# Side-chain replacements in a minibinder for the KinA PAS domain

The target is a PAS domain of sporulation kinase A (KinA), which helps initiate spore formation in Bacillus subtilis. Its binding site combines an exposed strand edge with hydrophobic patches and charged residues on the surrounding strands and helices.

Target sequence: YITDDYERLVENLPSPLCISVKGKIVYVNSAMLSMLGAKSKDAIIGKSSYEFIEEEYHDIVKNRIIRMQKGMEVG

Starting binder, 73 residues: LPFLRRGAQVVLPGAGMVLPIYQIDPEFARAIIERERRRRPERADFFDEALREAEENPNDIFLEHFVPRPPHQ

This is the structural model for those sequences.
């Protein structure tokens, strides 16, 4: 199926990536595992993706996500 | 790619990174979570909750892509 092709694409991308639901990581690819030096995806699954972003960038990332979710800011 | 929706990019200059962030199609997210659940049956409670959260919060499903900036070349 088309979904299987996209899962393979995501897994084999050379750049680290993760997928999160409501801020919790449900998936990481092999490149992310390598970047973090983790021995298994189990060490990463369930954590917040913000654990891998320096604290000085957390607000910038949070604000960008909020804008995407709403399409417009409520002032 | 049909599973990617609205995206934005955050530049993290001190970390030498660019962070593309995309909302993703909930059906694709469901397929990924179900596959991870099958691979990690000991984590089934976590993934069952993640499936419920993805259904209840379809706008809160993101793909985060950590793209290192190349060193000076």
């Amino acid at each position: 199926y088309i979904t299987d092709d996209y899962e393979r694409l995501v897994e084999n991308l050379p750049s680290p990536l993760c997928i999160s639901v409501k801020g919790k990581i449900v998936y990481v690819n092999s490149a992310m595992l390598s970047m973090l030096g983790a021995k298994s995806k189990d060490a990463i699954i369930g954590k917040s993706s913000y654990e891998f972003i320096e604290e000085e960038y957390h607000d910038i990332v949070k604000n960008r996500i909020i804008r995407m979710q709403k399409g417009m800011e409520v002032g | 790619l049909p599973f990617l929706r609205r995206g934005a990019q955050v530049v993290l200059p001190g970390a030498g990174m660019v962070l593309p962030i995309y909302q993703i199609d909930p059906e694709f997210a469901r397929a990924i979570i179900e596959r991870e659940r099958r691979r990690r049956p000991e984590r089934a409670d976590f993934f069952d909750e993640a499936l419920r959260e993805a259904e209840e919060n379809p706008n809160d499903i993101f793909l985060e892509h950590f793209v290192p900036r190349p060193p000076h070349q």

All structures and binding effects here are predictions, with none drawn from measurement. Each candidate is made from the current lead, the best design so far, and compared with it. Residues belong to the binder unless marked as the target's.

## Leu12Val/Ala31Tyr

Leu12, in strand 1, rests on target Tyr57; Ala31, in helix 1, grazes target Thr3 and Glu7. Would someone ordering this candidate expect better or worse binding?

Slightly worse, by prediction, so the start remains the lead. Val12 keeps its contact, while Tyr31 lies against target Thr3, Asp4 and Glu7, hydrogen bonding to the aspartate. These added contacts do not explain the dip.

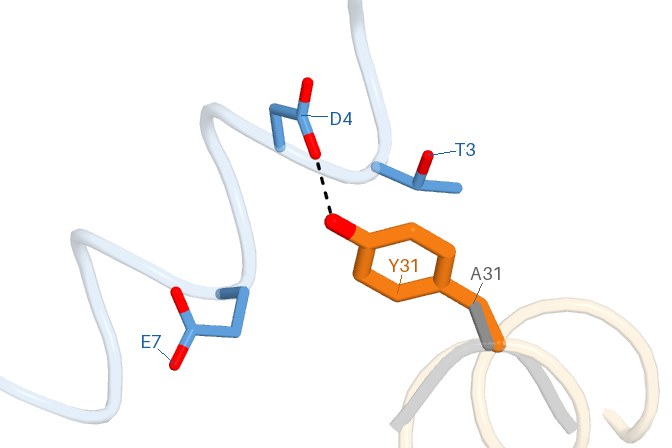
Ala31Tyr is shown with the old side chain gray, the new one orange, and target Thr3, Asp4 and Glu7 blue. Only one of the repeated predictions is pictured each time, with dashes for its possible hydrogen bonds; a bond that most other predictions lack is treated as absent in the text.

## Leu12Phe/Phe62Tyr

Leu12 touches target Tyr57. Phe62, in strand 3, pairs its backbone with target Ser20 and contacts target Ile65, Met68 and Gln69. What is the consequence for binding?

Predicted binding is essentially unaltered, and the lead stays. Phe12 additionally reaches target Ile53 and Val61. Tyr62 hydrogen bonds to target Gln69 as Asp60 stops doing so, suggesting that gains and losses cancel.

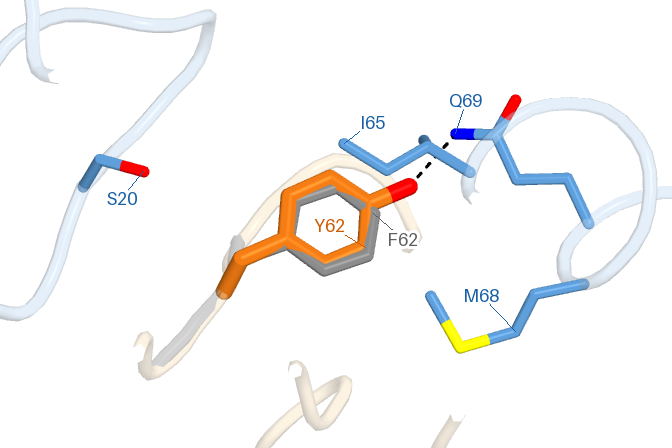
Phe62Tyr appears with target Ser20, Ile65, Met68 and Gln69.

## Leu1Lys/Phe62Thr

The terminal Leu1 touches target Leu9, and Phe62 covers target Ile65, Met68 and Gln69. Can these polar replacements be regarded as beneficial?

No, they are computed to be inconsequential and are dropped. Lys1 makes a backbone hydrogen bond to target Tyr6, and Thr62 retains only the backbone pairing with target Ser20. The ring at 62 therefore seems dispensable.

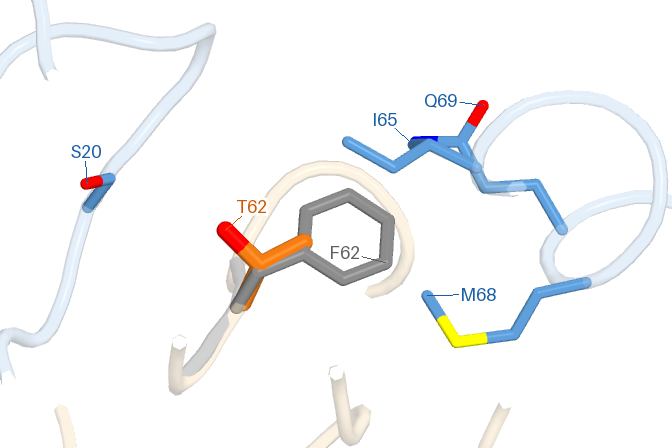
Phe62Thr is drawn beside target Ser20, Ile65, Met68 and Gln69.

## Ala15Ser/Ala31Asp

Loop residue Ala15 brushes target Tyr57, as Ala31 does target Thr3 and Glu7. Is this pair expected to enhance or reduce affinity?

It is expected to do neither, and the lead stands. Ser15 settles against target Tyr57 and Asp31 hydrogen bonds to target Thr3, contacts that may be worth little more than the water they displace.

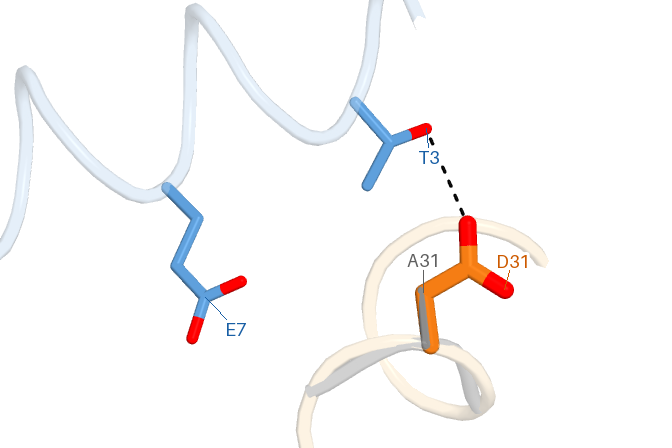
Ala31Asp is shown with target Thr3 and Glu7.

## Phe28Val/Asn59Tyr

Phe28, in helix 1, leans on target Tyr6 and Glu7; loop residue Asn59 makes a backbone hydrogen bond to target Gln69. Should this candidate bind better or worse?

Worse; predicted binding drops, and it is set aside. Val28 retains only target Tyr6, while Tyr59 trades the hydrogen bond for contact with target Met72. Thinner packing or the missing bond could be responsible.

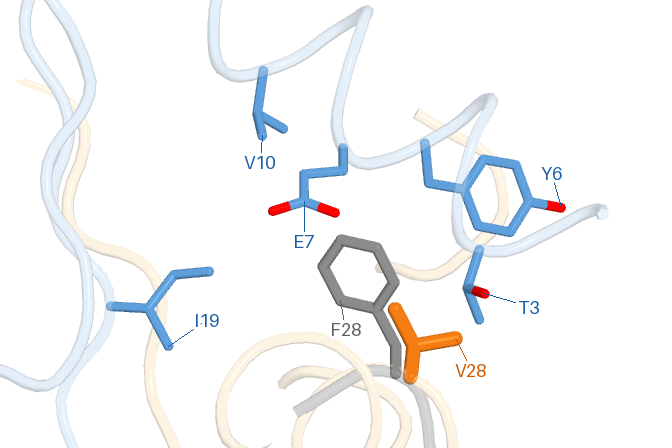
Phe28Val appears among target Thr3, Tyr6, Glu7, Val10 and Ile19.

## Pro13Ala/Asn57Gly

Both positions lie in loops: Pro13 sits against target Tyr57, and Asn57 scarcely reaches target Lys22. How does binding respond?

Modelled binding stays about level, and neither replacement is kept. Ala13 makes a backbone hydrogen bond to target Tyr57, while Gly57 has no lasting contact. Neither original side chain appears essential.

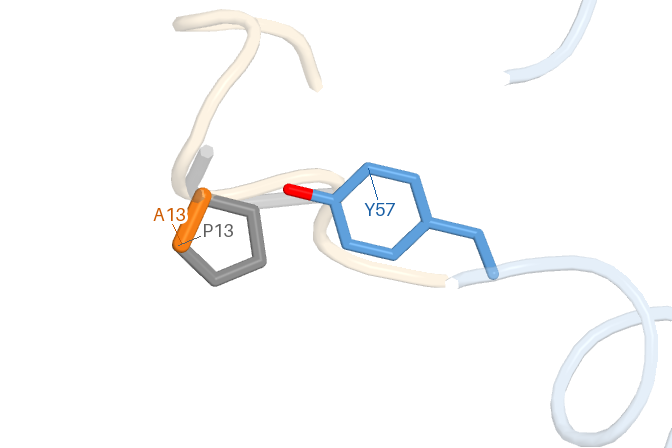
Pro13Ala is drawn next to target Tyr57.

## Gln9His/Ala54Ile

Gln9, in strand 1, bonds through its backbone to target Arg64; Ala54, in helix 2, touches target Val21. Do these replacements benefit engagement?

No, they are predicted to matter little, leaving the lead unchanged. His9 and Ile54 keep the same partners. The tolerance at 9 plausibly reflects a bond that needs no particular side chain.

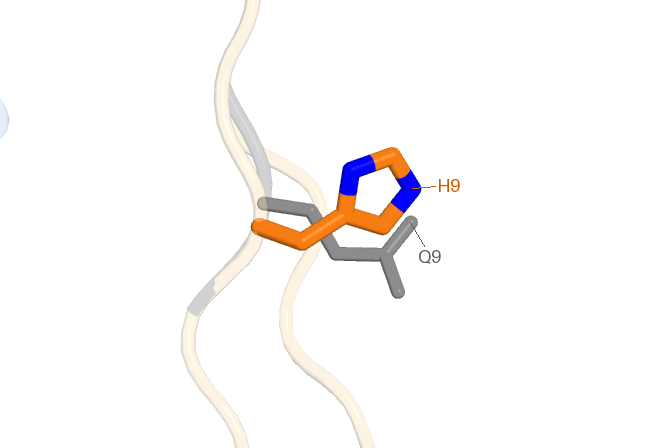
Gln9His is shown with no target residue near enough to draw.

## Ile33Glu/His65Asp

Ile33, in helix 1, meets target Val26, and His65, in strand 3, meets target Ser15. Are these acidic replacements expected to enhance or reduce affinity?

They are expected to reduce it and are discarded. Asp65 hydrogen bonds to target Ser15, while Glu33 stays against target Val26. Holding a charge beside a hydrophobic group is probably costly, though either replacement could contribute.

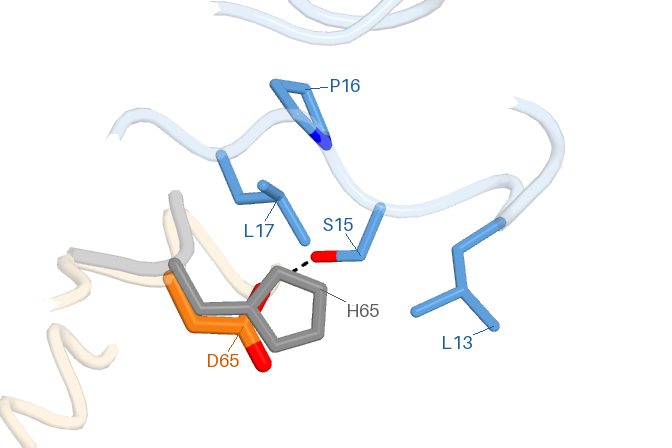
His65Asp appears with target Leu13, Ser15, Pro16 and Leu17.

## Glu27Asp/Phe62Leu

Glu27, in helix 1, has no steady partner, whereas Phe62 spans target Ile65, Met68 and Gln69. Is this candidate worth ordering over the current lead?

Yes; predicted binding improves, and it becomes the lead. Asp27 remains unengaged. Leu62 keeps the pairing with target Ser20 and the contact with target Ile65, while Glu64 now touches target Cys18. Leucine may let the strand seat better, although its effect is not isolated.

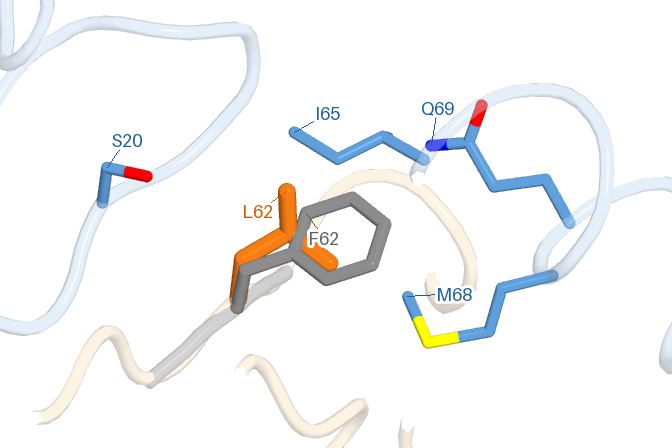
Phe62Leu is shown with target Ser20, Ile65, Met68 and Gln69.

## Glu36Gln/Glu64Leu

Glu36, in helix 1, touches target Tyr27. Glu64, in strand 3, pairs with and rests on target Cys18, and hydrogen bonds to target Ser49. What does removing both charges do?

Computed binding is enhanced, and both replacements are carried forward. Gln36 keeps its contact, and Leu64 gives up only the bond to target Ser49. Leucine probably suits the largely nonpolar surroundings, while glutamine may ease repulsion from target Glu7.

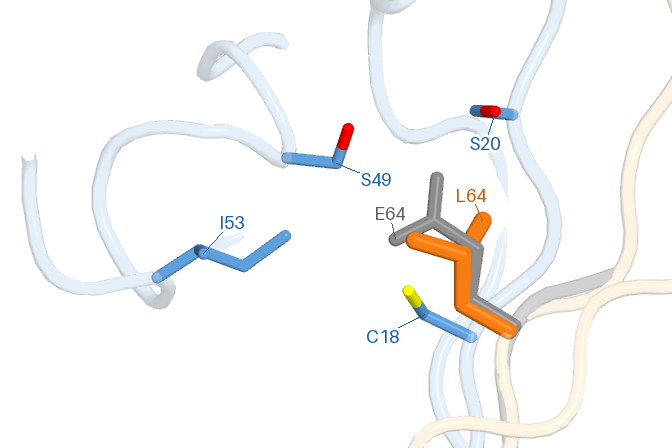
Glu64Leu is drawn among target Cys18, Ser20, Ser49 and Ile53.

## Phe46His/Glu53Tyr/His65Phe/Phe66Ser

In helix 2, Phe46 covers target Lys24, Val26, Ile45 and Gly46, and Glu53 touches target Lys22. In strand 3, His65 bonds to target Ser15, and Phe66 nestles among target Pro16, Met32, Met35 and Ile53. Is this set beneficial?

No, it is predicted to be detrimental and is dropped. Tyr53 adds target Val21, Phe65 adds target Leu17, and His46 bonds to the backbone of target Ile25. However, packing shrinks to target Gly46 for His46 and target Met35 for Ser66. Losing two hydrophobic anchors likely outweighs the additions.

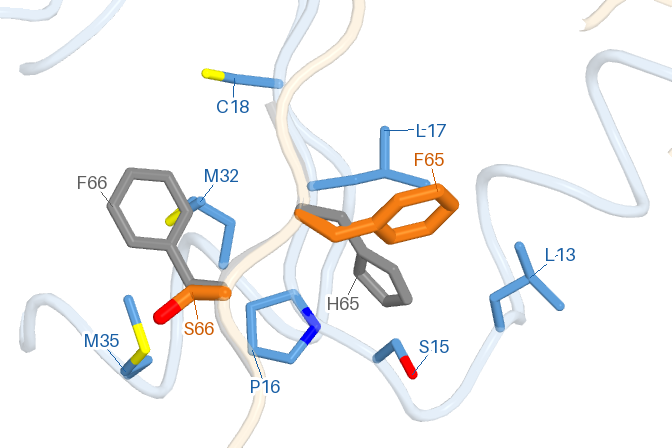
Phe66Ser and His65Phe appear with target residues including Ser15, Pro16, Leu17, Met32 and Met35.

## Ile32Leu/Glu53Leu

Ile32, in helix 1, contacts target Glu7, Ile19 and Tyr27; Glu53 lies along target Lys22. Is affinity expected to rise or fall?

It is expected to rise, making this the current lead. Leu32 lets go of target Ile19, Leu53 stays on target Lys22, and Arg35 gains hydrogen bonds to target Thr3. Helix 1 may sit more favorably, or Leu53 may suit the lysine's hydrocarbon stem.

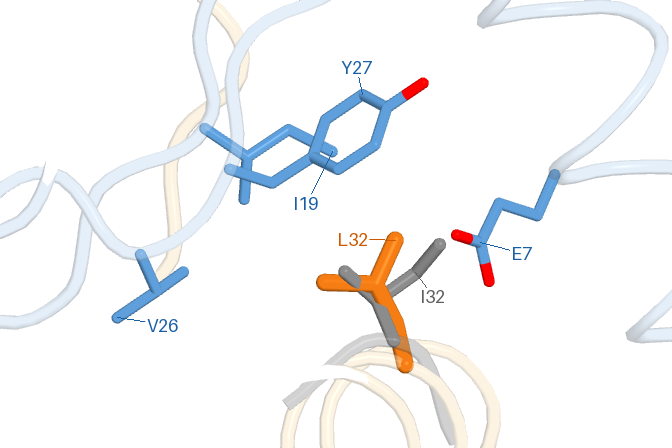
Ile32Leu is shown with target Glu7, Ile19, Val26 and Tyr27.

## Gln23Leu/Asn57His

Gln23, in strand 2, now touches target Met68, and Asn57 touches target Lys22. Would this candidate bind better or worse?

Neither; predicted binding is about the same, so the lead holds. Leu23 adds target Met72 and His57 keeps its partner. Asp60 gains a salt bridge to target Lys22, perhaps offset by Arg35 losing its bonds to target Thr3.

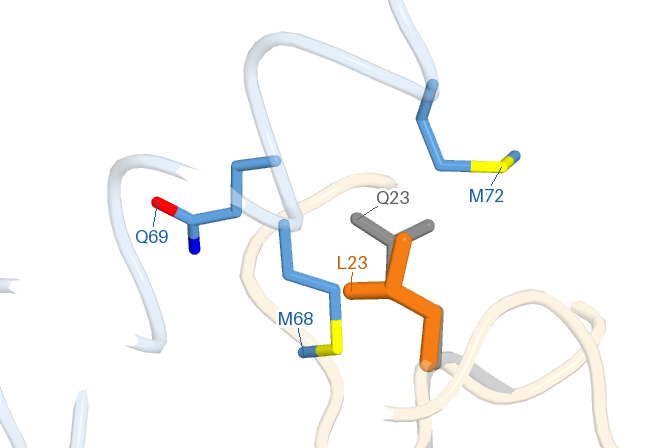
Gln23Leu is drawn beside target Met68, Gln69 and Met72.

## Ala15Pro/Arg43Leu/Leu62Phe/Leu64Tyr

Ala15 skims target Glu54 and Tyr57, and loop residue Arg43 bonds to the backbone of target Ile45. Leu62 and Leu64 rest on target Ile65 and Cys18, respectively. What happens to binding?

Modelled binding is reduced, and the set is rejected. Phe62 and Tyr64 widen their contacts, the tyrosine bonding to target Ser49, while Pro15 and Leu43 hardly engage. Val10 and Leu19 lose target Val61, so the rings may crowd their neighbors; the lost arginine bond may also count.

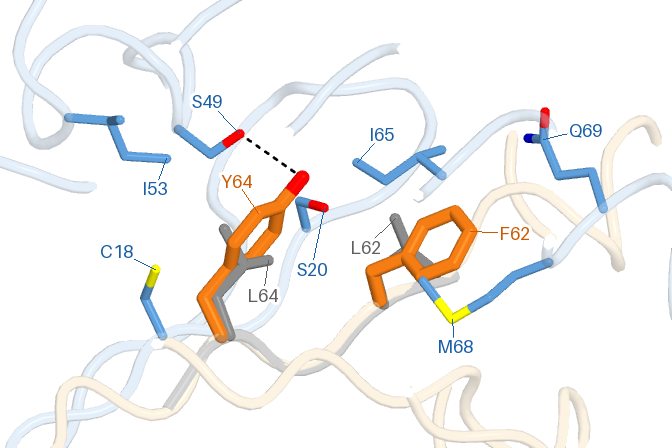
Leu64Tyr and Leu62Phe appear with target residues including Cys18, Ser49, Ile53, Ile65 and Met68.

## Pro2Ala/Ile24Leu/Gln36Glu/Leu53Glu

Pro2, near the terminus, touches target Tyr6, and Ile24, in strand 2, touches target Ile19. Gln36 now hydrogen bonds to target Glu7, while Leu53 meets target Lys22. Can these replacements be considered helpful?

No, they are computed to be detrimental, and the lead stays. Ala2, Leu24 and Glu53 keep their partners, but Glu36, resting on target Tyr27, brings negative charge close to target Glu7. Repulsion is a plausible cause, though not an isolated one.

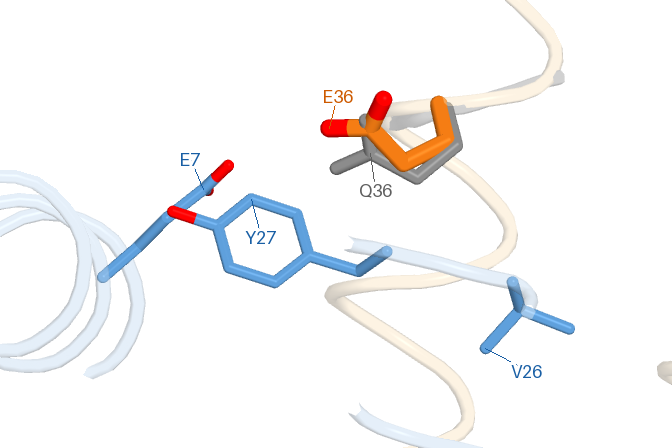
Gln36Glu is shown with target Glu7, Val26 and Tyr27.

## Pro20Lys/Gln23Leu/Ile24Val/Asn57His

Along strand 2, Pro20 has no stable contact, Gln23 meets target Met68 and Ile24 meets target Ile19. Asn57 touches target Lys22. Is this combination expected to enhance or reduce affinity?

It is expected to enhance it, and all four are kept. Leu23 spans target Met68 and Met72, His57 stays on target Lys22, Val24 only grazes target Ile19, and Lys20 remains free. Since Gln23Leu/Asn57His alone is neutral, the gain seems to require Lys20, Val24 or both, for reasons the contacts do not reveal.

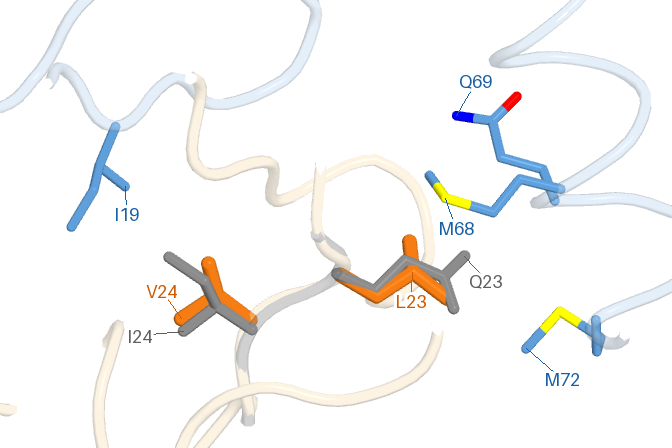
Gln23Leu and Ile24Val are drawn with target Ile19, Met68, Gln69 and Met72.

## Val10Asp/Ile61Leu

Val10, in strand 1, fits against target Ile60, Val61 and Arg64; Ile61, in strand 3, lightly touches target Ile19, Ser20 and Val21. Would ordering this candidate promise better or worse binding?

Worse; predicted binding falls, and the lead stands. Leu61 settles on target Val21. Asp10 forms a salt bridge with target Arg64 but loses both hydrophobic partners, and Gln9 and Gly14 lose backbone hydrogen bonds. The charge pair probably cannot repay those losses.

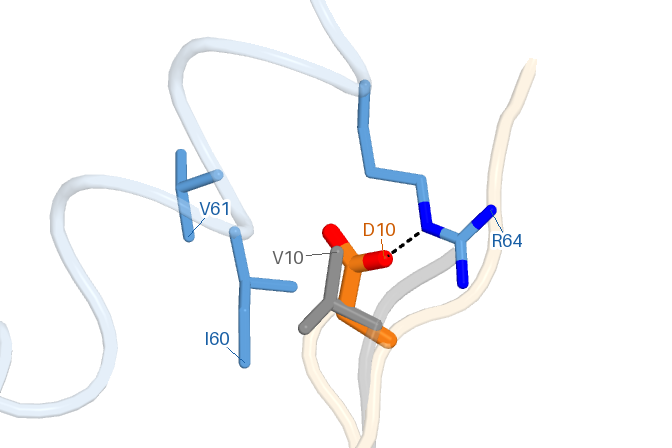
Val10Asp appears with target Ile60, Val61 and Arg64.

## Ala31Arg/Leu64Phe

Ala31 rests on target Thr3, and Leu64 on target Cys18. Are these larger side chains beneficial?

No, they are predicted to be inconsequential and are not adopted. Arg31 keeps the same partner, while Phe64 also reaches target Ser49, Ile53 and Ile65. A ring seems tolerated here without clear advantage.

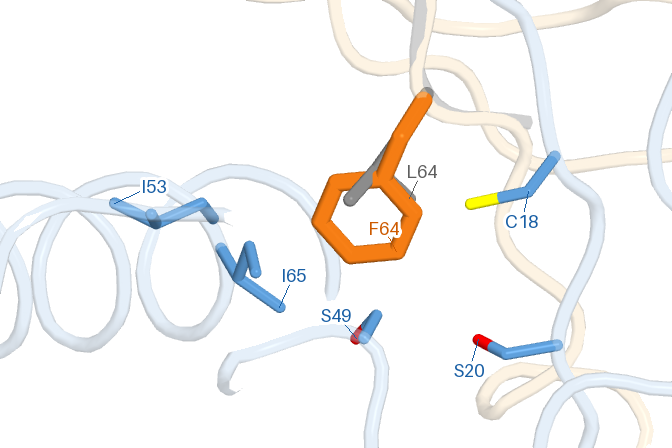
Leu64Phe is shown among target Cys18, Ser20, Ser49, Ile53 and Ile65.

## The resulting design and the target's preferences

The best design carries Pro20Lys/Gln23Leu/Ile24Val/Glu27Asp/Ile32Leu/Glu36Gln/Glu53Leu/Asn57His/Phe62Leu/Glu64Leu. It is predicted to bind far better than the start, with a confidently modelled interface.

Final sequence: LPFLRRGAQVVLPGAGMVLKIYLVDPDFARALIERQRRRRPERADFFDEALRLAEEHPNDILLLHFVPRPPHQ

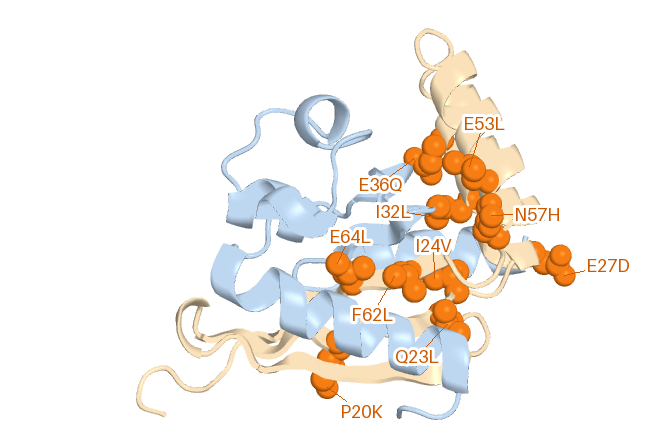
The final complex shows the target pale blue, the binder pale orange, and side chains differing from the start as orange spheres.

The predictions favor a binder whose residues 60, 62, 64 and 66 pair their backbones with target Lys22, Ser20, Cys18 and Pro16. Leucine suits 62 and 64, where rings add contacts without evident benefit. They also favor keeping hydrophobic anchors: Val10 on target Ile60 and Val61, Phe28 on target Tyr6, Ile33 and Phe46 on target Val26, and Phe66 by target Met32 and Ile53.

Near target Glu7, the favored arrangement is a neutral Gln36 alongside Leu32 and the positive Arg35 and Arg39. Elsewhere it retains Leu53 against target Lys22 and the bonds from Arg43 to the target's backbone. The predictions argue against acids at 10, 33 and 36, and against smaller or polar replacements for the phenylalanine anchors. Because every candidate changes several residues, each single-position preference remains an inference.